Nanobody variants against a PadR family transcriptional regulator

The target is a PadR family transcriptional regulator: MSVRSQLLKGVLDGCVLSIIEKETVYGYELSKKLQEAGLDDVSEGTIYPVLLRLQKNGYIRGDMRPSESGPNRKYYSLTDEGRAALNELAVEWERIAEPVTSLMKRGNKND

The starting nanobody, numbered sequentially rather than by an antibody scheme: QVQLVESGGGLVQPGGSLRLSCAASGFTFEDYIMNWVRQPPGKGLEWVSDIVGDNAFTTYVDSVEGRFTIIRDNDKKMVYLQMTSLKTEDTAVYYCAKDNPGDLGDELDHEGQGTQVTVSS

The two are predicted to dock like this:
Amino acid sequence: MSVRSQLLKGVLDGCVLSIIEKETVYGYELSKKLQEAGLDDVSEGTIYPVLLRLQKNGYIRGDMRPSESGPNRKYYSLTDEGRAALNELAVEWERIAEPVTSLMKRGNKND
Amino acid sequence: QVQLVESGGGLVQPGGSLRLSCAASGFTFEDYIMNWVRQPPGKGLEWVSDIVGDNAFTTYVDSVEGRFTIIRDNDKKMVYLQMTSLKTEDTAVYYCAKDNPGDLGDELDHEGQGTQVTVSS
Repeated sequence: MSVRSQLLKGVLDGCVLSIIEKETVYGYELSKKLQEAGLDDVSEGTIYPVLLRLQKNGYIRGDMRPSESGPNRKYYSLTDEGRAALNELAVEWERIAEPVTSLMKRGNKND
Repeated sequence: QVQLVESGGGLVQPGGSLRLSCAASGFTFEDYIMNWVRQPPGKGLEWVSDIVGDNAFTTYVDSVEGRFTIIRDNDKKMVYLQMTSLKTEDTAVYYCAKDNPGDLGDELDHEGQGTQVTVSS
């Protein structure tokens, strides 16, 4: 477990919902997009409980697609409830992000 | 060790009913999405249904929706597939499978021998 993962614990659901809102993805694609956004140390062991929780809460829906050549893949999309949850989280994040940044700002010396 | 043991298959006539069972062990059952998949004669695996958490969150392939019901019992670590209005195209070996967190559930692993369902007049 990394310091980054601990800091993300409260917002990772929103990061995942944001990616799924922009496009329907399956698990590998979701993991790749988290890496591309700069969250490259979030493991599958961390992501899977998020996906399970979001499905249990009715915020995302998995759509298993039949495959002619291999195992099915589960693609995720947002429900109406998931979109509402994302909007609320985004609003609350914006309310705290600037104060948190200001408090944690590391001052420069000799400037 | 993960073990999944399927049972309850058999020979039935079109329009008949069967209830398949899957006994699970070797993992924290309630932490996984559980699935039924099937393999028709001479074909590859086809996903049938999944169930998330409790019995309120279920999904089905279109061809079985309204006829099949997936049920889980987290206390007994059992998954069931209640099948009704069976058709000849439902003939297959049925397997239960758990999601693999290492690939985020993208590919399903079945561990058991499966249970044969044959729908024939």

All structures and changes in binding described here are computational predictions, not laboratory measurements.

1. The first candidate carries G102Y/D106F in the nanobody's CDR3 loop and is predicted to bind more weakly than the starting design, which remains the reference. G102 only grazes target E44, whereas D106 rests against target Y26 and G27 and hydrogen bonds to the backbone of G27 and Y28. A phenylalanine side chain cannot form such bonds, which may explain the loss, but the candidate has no reliable modelled placement and either mutation could be responsible.

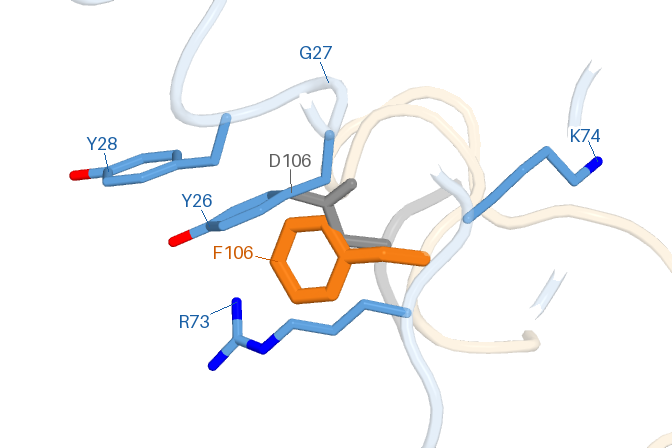
D106F beside target Y26, G27 and Y28, with the old side chain in gray, the new one in orange and target residues in blue. These views use one predicted model apiece and draw its polar contacts as dashes; the description keeps to bonds found in a majority of the models.

2. D50Q/V52F, at the start of CDR2, is predicted to impair binding. In the reference, D50 forms a salt bridge with target K74, and V52 fits against the helix residues Q55 and K56. Glutamine removes the charge and phenylalanine may crowd the helix, although the complex is too uncertain to confirm either cause.

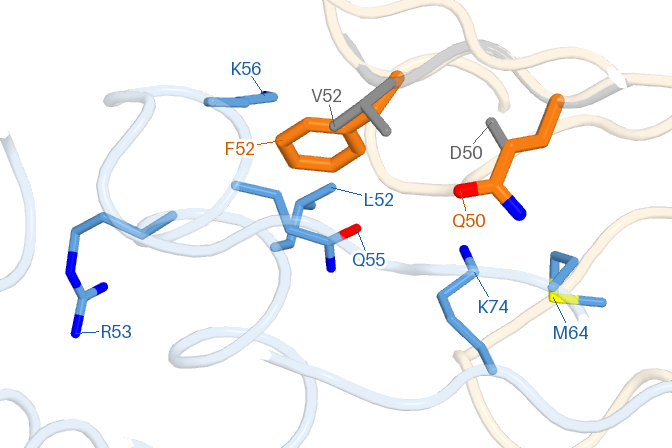
D50Q/V52F laid onto the reference pose, near target Q55, K56 and K74.

3. D50I/G102N is expected to reduce affinity. Isoleucine cannot pair with target K74 as D50 does, while asparagine replaces a flexible glycine near target E44. No dependable binding geometry emerges, but the missing negative charge is a plausible cause shared with the previous candidate.

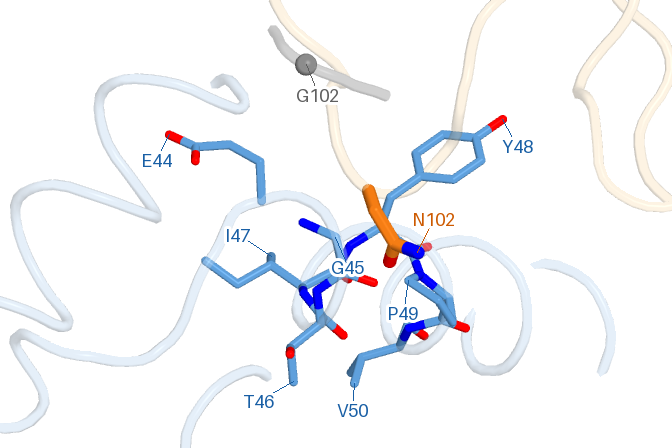
G102N superimposed on the reference pose, beside target residues E44 to V50.

4. With L104N alone, the nanobody is predicted to bind more weakly. L104 reaches from CDR3 into a patch formed by target G27, E44, I47 and Y48. The mutant cannot be placed with confidence, which suggests that a small polar amide is a poor substitute for leucine's hydrophobic surface here.

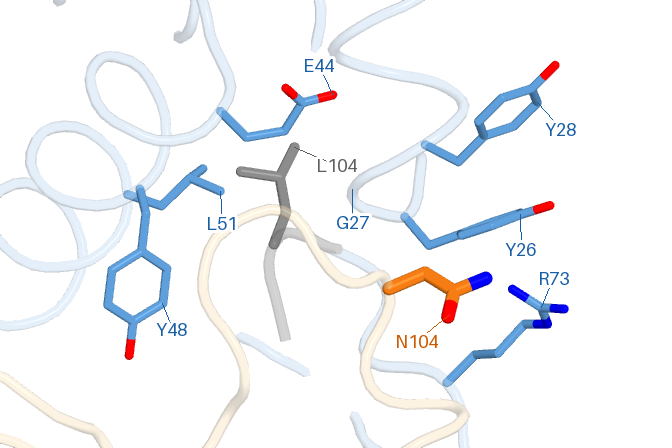
L104N laid onto the reference pose, among target G27, E44, Y48 and L51.

5. The CDR2 mutation F57N is predicted to improve binding, and this candidate becomes the reference. The phenylalanine lies against target K56 and G58, whereas asparagine only brushes Q55 and K56. Elsewhere, binder D99 loses its salt bridge to target K74, and binder E107 leaves target P71. These lost contacts do not explain a gain; perhaps a small polar residue is easier to accommodate at the end of the helix than an aromatic ring.

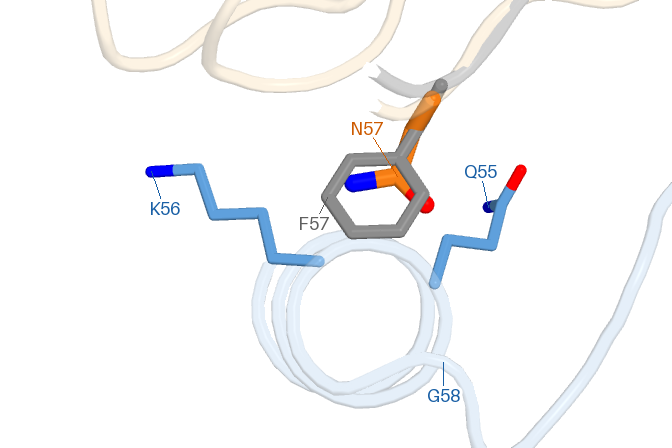
F57N beside target Q55, K56 and G58.

6. Adding I33V/L104Y is predicted to impair binding, so the pair is not kept. In CDR1, valine preserves the backbone hydrogen bond to target Y48 but gives up isoleucine's contact with target L52. Y104 gains target Y28 and S31, hydrogen bonding to the latter, but loses Y48. Binder Y32, N57 and D99 also gain interactions, so a more extensive interface need not be a more favorable one.

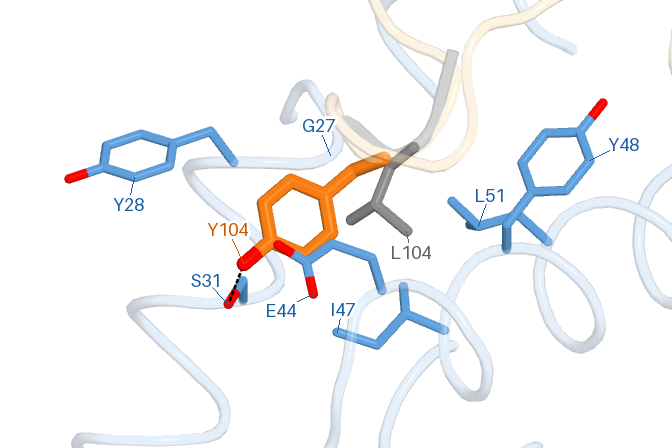
L104Y among target G27, Y28, S31, E44, I47 and Y48.

7. The CDR1 candidate E30D/I33V is predicted to bind more tightly and becomes the reference, with F57N retained. E30 has no persistent partner, while the shorter D30 lightly touches target K56. V33 again keeps its backbone bond to target Y48 and loses L52. Neither mutation can be credited alone, but valine's presence here points to L104Y as the likelier liability in candidate 6.

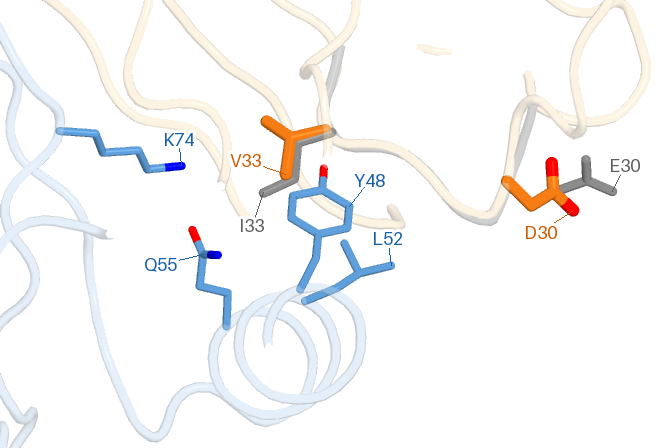
E30D/I33V with target Y48, L52, Q55 and K74.

8. Y32E/P101E is expected to reduce affinity sharply. Y32 makes only glancing contact with target Y48 and L52, whereas E32 lies against Y48 and hydrogen bonds to it; E101 contacts Y48 as the proline does. However, binder V33 and D99 lose their own hydrogen bonds to Y48. The added carboxylates may disturb the loops around this tyrosine, a cost apparently not offset by a restored D99 salt bridge to target K74 or a new L104 backbone bond to target Y76.

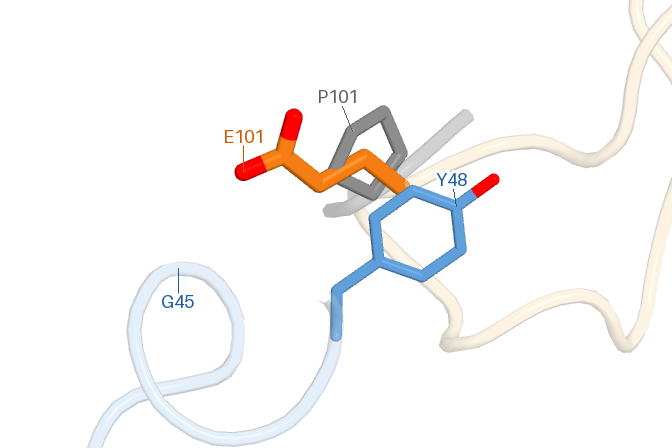
P101E near target G45 and Y48.

9. N57F restores the original phenylalanine and is predicted to impair binding severely. The ring presses against the target's K56, N57 and G58, where the binder's asparagine only skims Q55 and K56. This agrees with candidate 5: in both backgrounds, the predictions prefer asparagine despite its lighter contact.

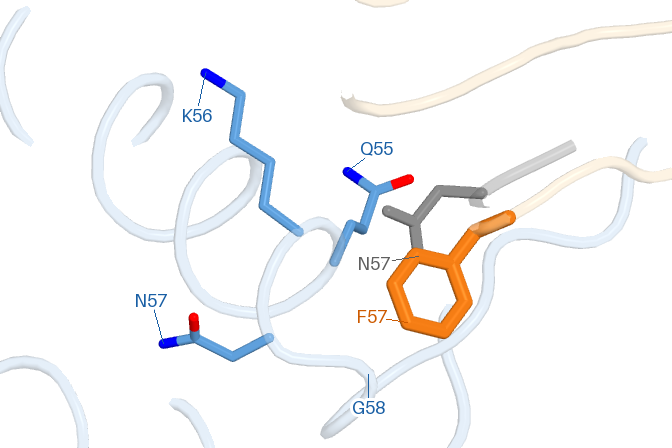
Binder mutation N57F beside target Q55, K56, N57 and G58.

10. The G53M/L104T candidate is predicted to bind far more weakly. G53 in CDR2 sits just within reach of target K56, where methionine may lack room, and threonine is probably too short to fill the patch occupied by L104. With no trustworthy model of the complex, both explanations remain tentative.

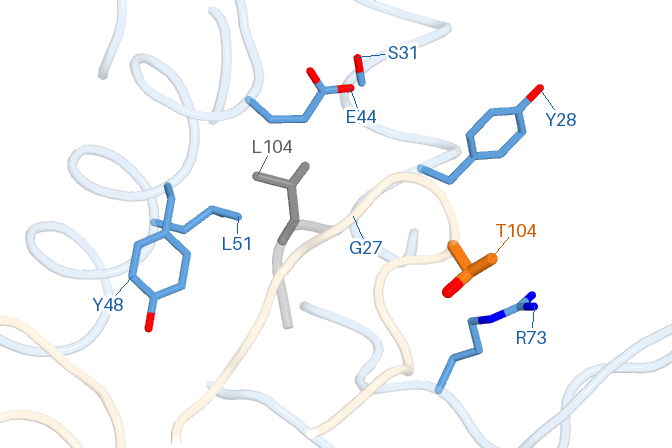
L104T overlaid on the reference pose, with target G27, E44, Y48 and L51.

11. T59H/L104Y is expected to reduce affinity. On the strand after CDR2, histidine exchanges threonine's faint contact with target G62 and D63 for packing against R61. Y104 again gains target Y28 and S31 at the expense of Y48, while binder D30 and D99 gain bonds to target K56 and K74, respectively. The recurring shift suggests that tyrosine suits this patch less well than leucine, though L104Y is never tested alone.

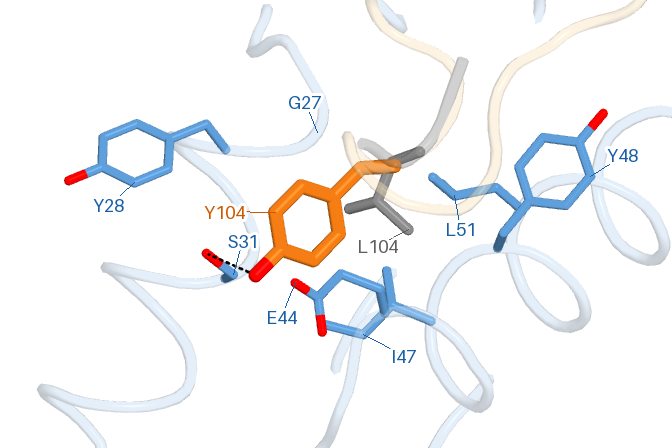
L104Y with target Y28, S31, E44, I47 and Y48.

12. On its own, G53K is predicted to impair binding greatly. It places a long, positive side chain where glycine grazes target K56, and the nanobody no longer has a well-defined position on the target. Charge repulsion may contribute, but crowding or a need for glycine's backbone flexibility would also fit the methionine in candidate 10.

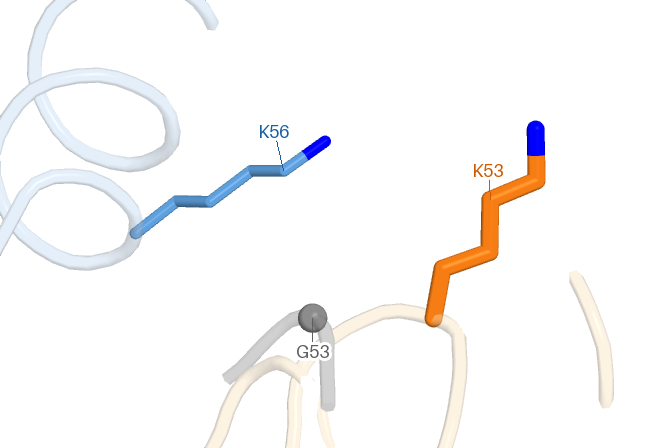
G53K next to target K56.

13. G102L/D103S in CDR3 is expected to enhance affinity, and both mutations join the reference. Locally little changes: residue 102 still just reaches target E44, and residue 103 still has no stable partner. Elsewhere, backbone hydrogen bonds link binder D30 to target K56 and binder L104 to target Y76, and D99 regains its salt bridge with K74, while binder D106 lets go of target Y26 and G27. The benefit may therefore be indirect, arising from a change in loop shape that cannot be assigned to either mutation.

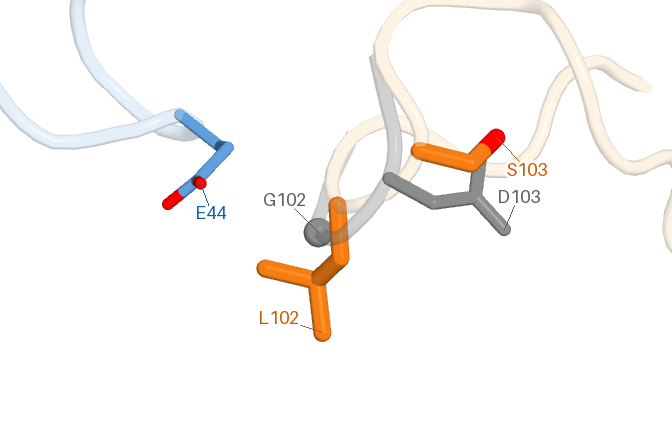
G102L/D103S near target E44.

14. With Y32Q, the nanobody is predicted to bind much more weakly. Glutamine loses the tyrosine's light contacts with target Y48 and L52, and the neighboring D30 and V33 lose their backbone hydrogen bonds to target K56 and Y48. New interactions of binder D106 with target R73 and binder L108 with target M64 do not compensate. The aromatic ring may help to shape CDR1, a larger role than its direct contacts suggest.

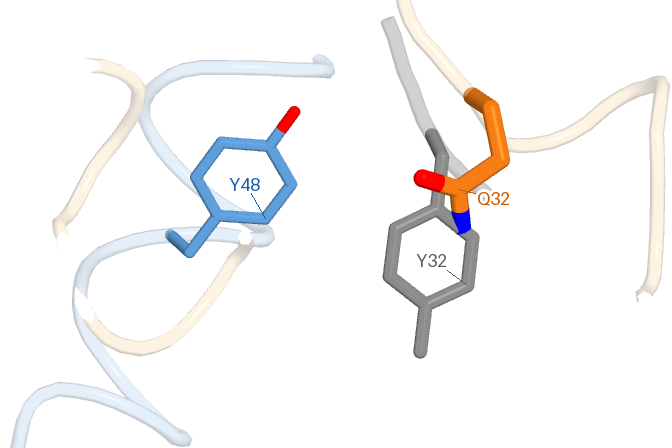
Y32Q beside target Y48.

15. V33P is expected to reduce affinity greatly. Proline gains contact with target L52, but it has no amide hydrogen, and the backbone bond to target Y48 disappears. Binder D30 also loses its bond to target K56, and D99 its packing against Y48. Since isoleucine and valine both keep the bond to Y48, the main chain appears to be the critical feature at this position.

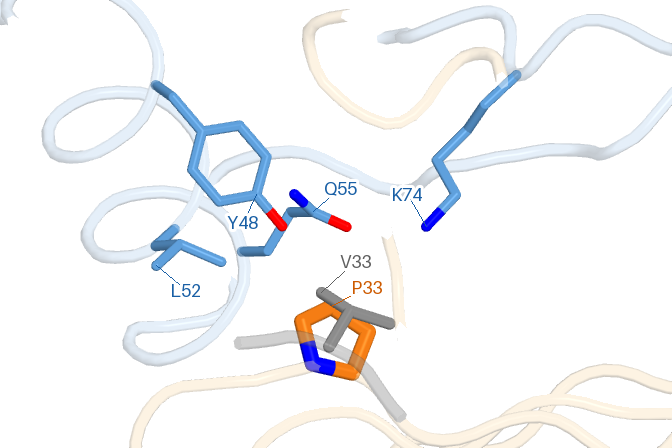
V33P with target Y48, L52, Q55 and K74.

16. The CDR1 pair D31M/Y32V is predicted to impair binding. Both positions stay in marginal contact with target Y48 and L52, so the local contacts offer no explanation. Farther away, binder N57 loses a hydrogen bond to the backbone of target Q55, L104 loses target L51, and D106 shifts from target R73 back to G27 and Y28. This is compatible with a structural role for Y32, although D31M may contribute.

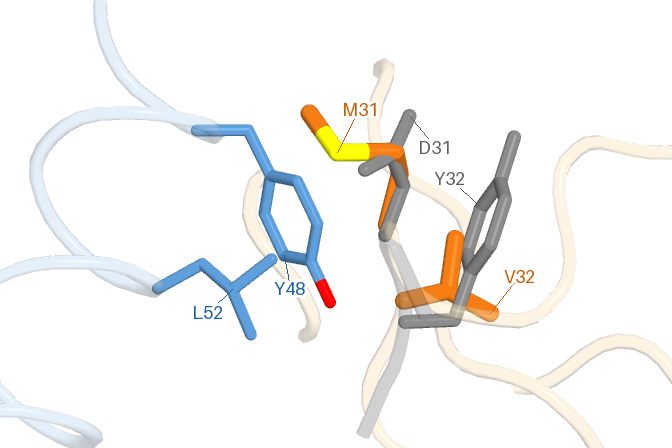
D31M/Y32V near target Y48 and L52.

17. The D50T/L104I candidate is predicted to bind far more weakly. Threonine cannot reproduce the D50 salt bridge to target K74. Isoleucine is as hydrophobic as leucine but branches closer to the backbone, which may spoil the fit against target G27, E44, I47, Y48 and L51 or the backbone bond to Y76. The modelled placement is unreliable, and the two effects cannot be separated.

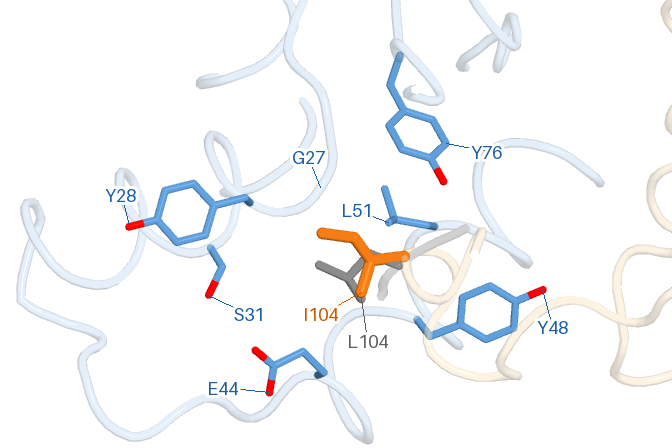
L104I laid onto the reference pose, among target G27, E44, Y48, L51 and Y76.

The best design overall is candidate 13, which carries E30D/I33V/F57N/G102L/D103S and is predicted to bind far more tightly than the starting nanobody, with a confidently modelled interface.

Its sequence is: QVQLVESGGGLVQPGGSLRLSCAASGFTFDDYVMNWVRQPPGKGLEWVSDIVGDNANTTYVDSVEGRFTIIRDNDKKMVYLQMTSLKTEDTAVYYCAKDNPLSLGDELDHEGQGTQVTVSS

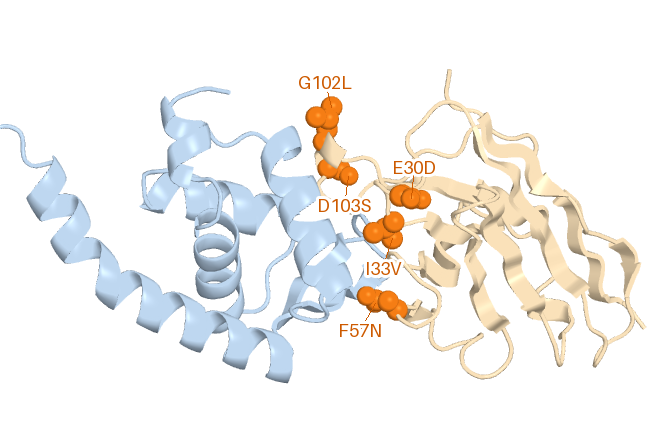
The whole final complex, with the target in pale blue, the binder in pale orange and side chains that differ from the start as orange spheres.

Against this target, the predictions favor a binder that surrounds Y48. Binder residue 33 supplies a backbone hydrogen bond to it, D99 adds hydrogen bonding and packing, and P101 and L104 rest against it. Leucine is the preferred side chain at 104, where it also covers target G27, E44, I47 and L51. Asparagine is disfavored there, as is every candidate with tyrosine, threonine or isoleucine, though each of those carries a second mutation.

On the target's strands, the favored design meets K74 with the acidic D50 and D99, sets framework W47 against M64, and places D106 against R73 and the backbone of K74. Near target Q55 and K56, the predictions favor compact binder residues: D30, V52, G53 and a polar N57. They also favor tyrosine at 32 and the L102/S103 pair, probably for their effects on loop shape. The changes to avoid are proline at 33, a long side chain at 53, phenylalanine at 57 and, on the evidence of paired mutations, a neutral residue at 50 or new contacts gained at the expense of those with target Y48.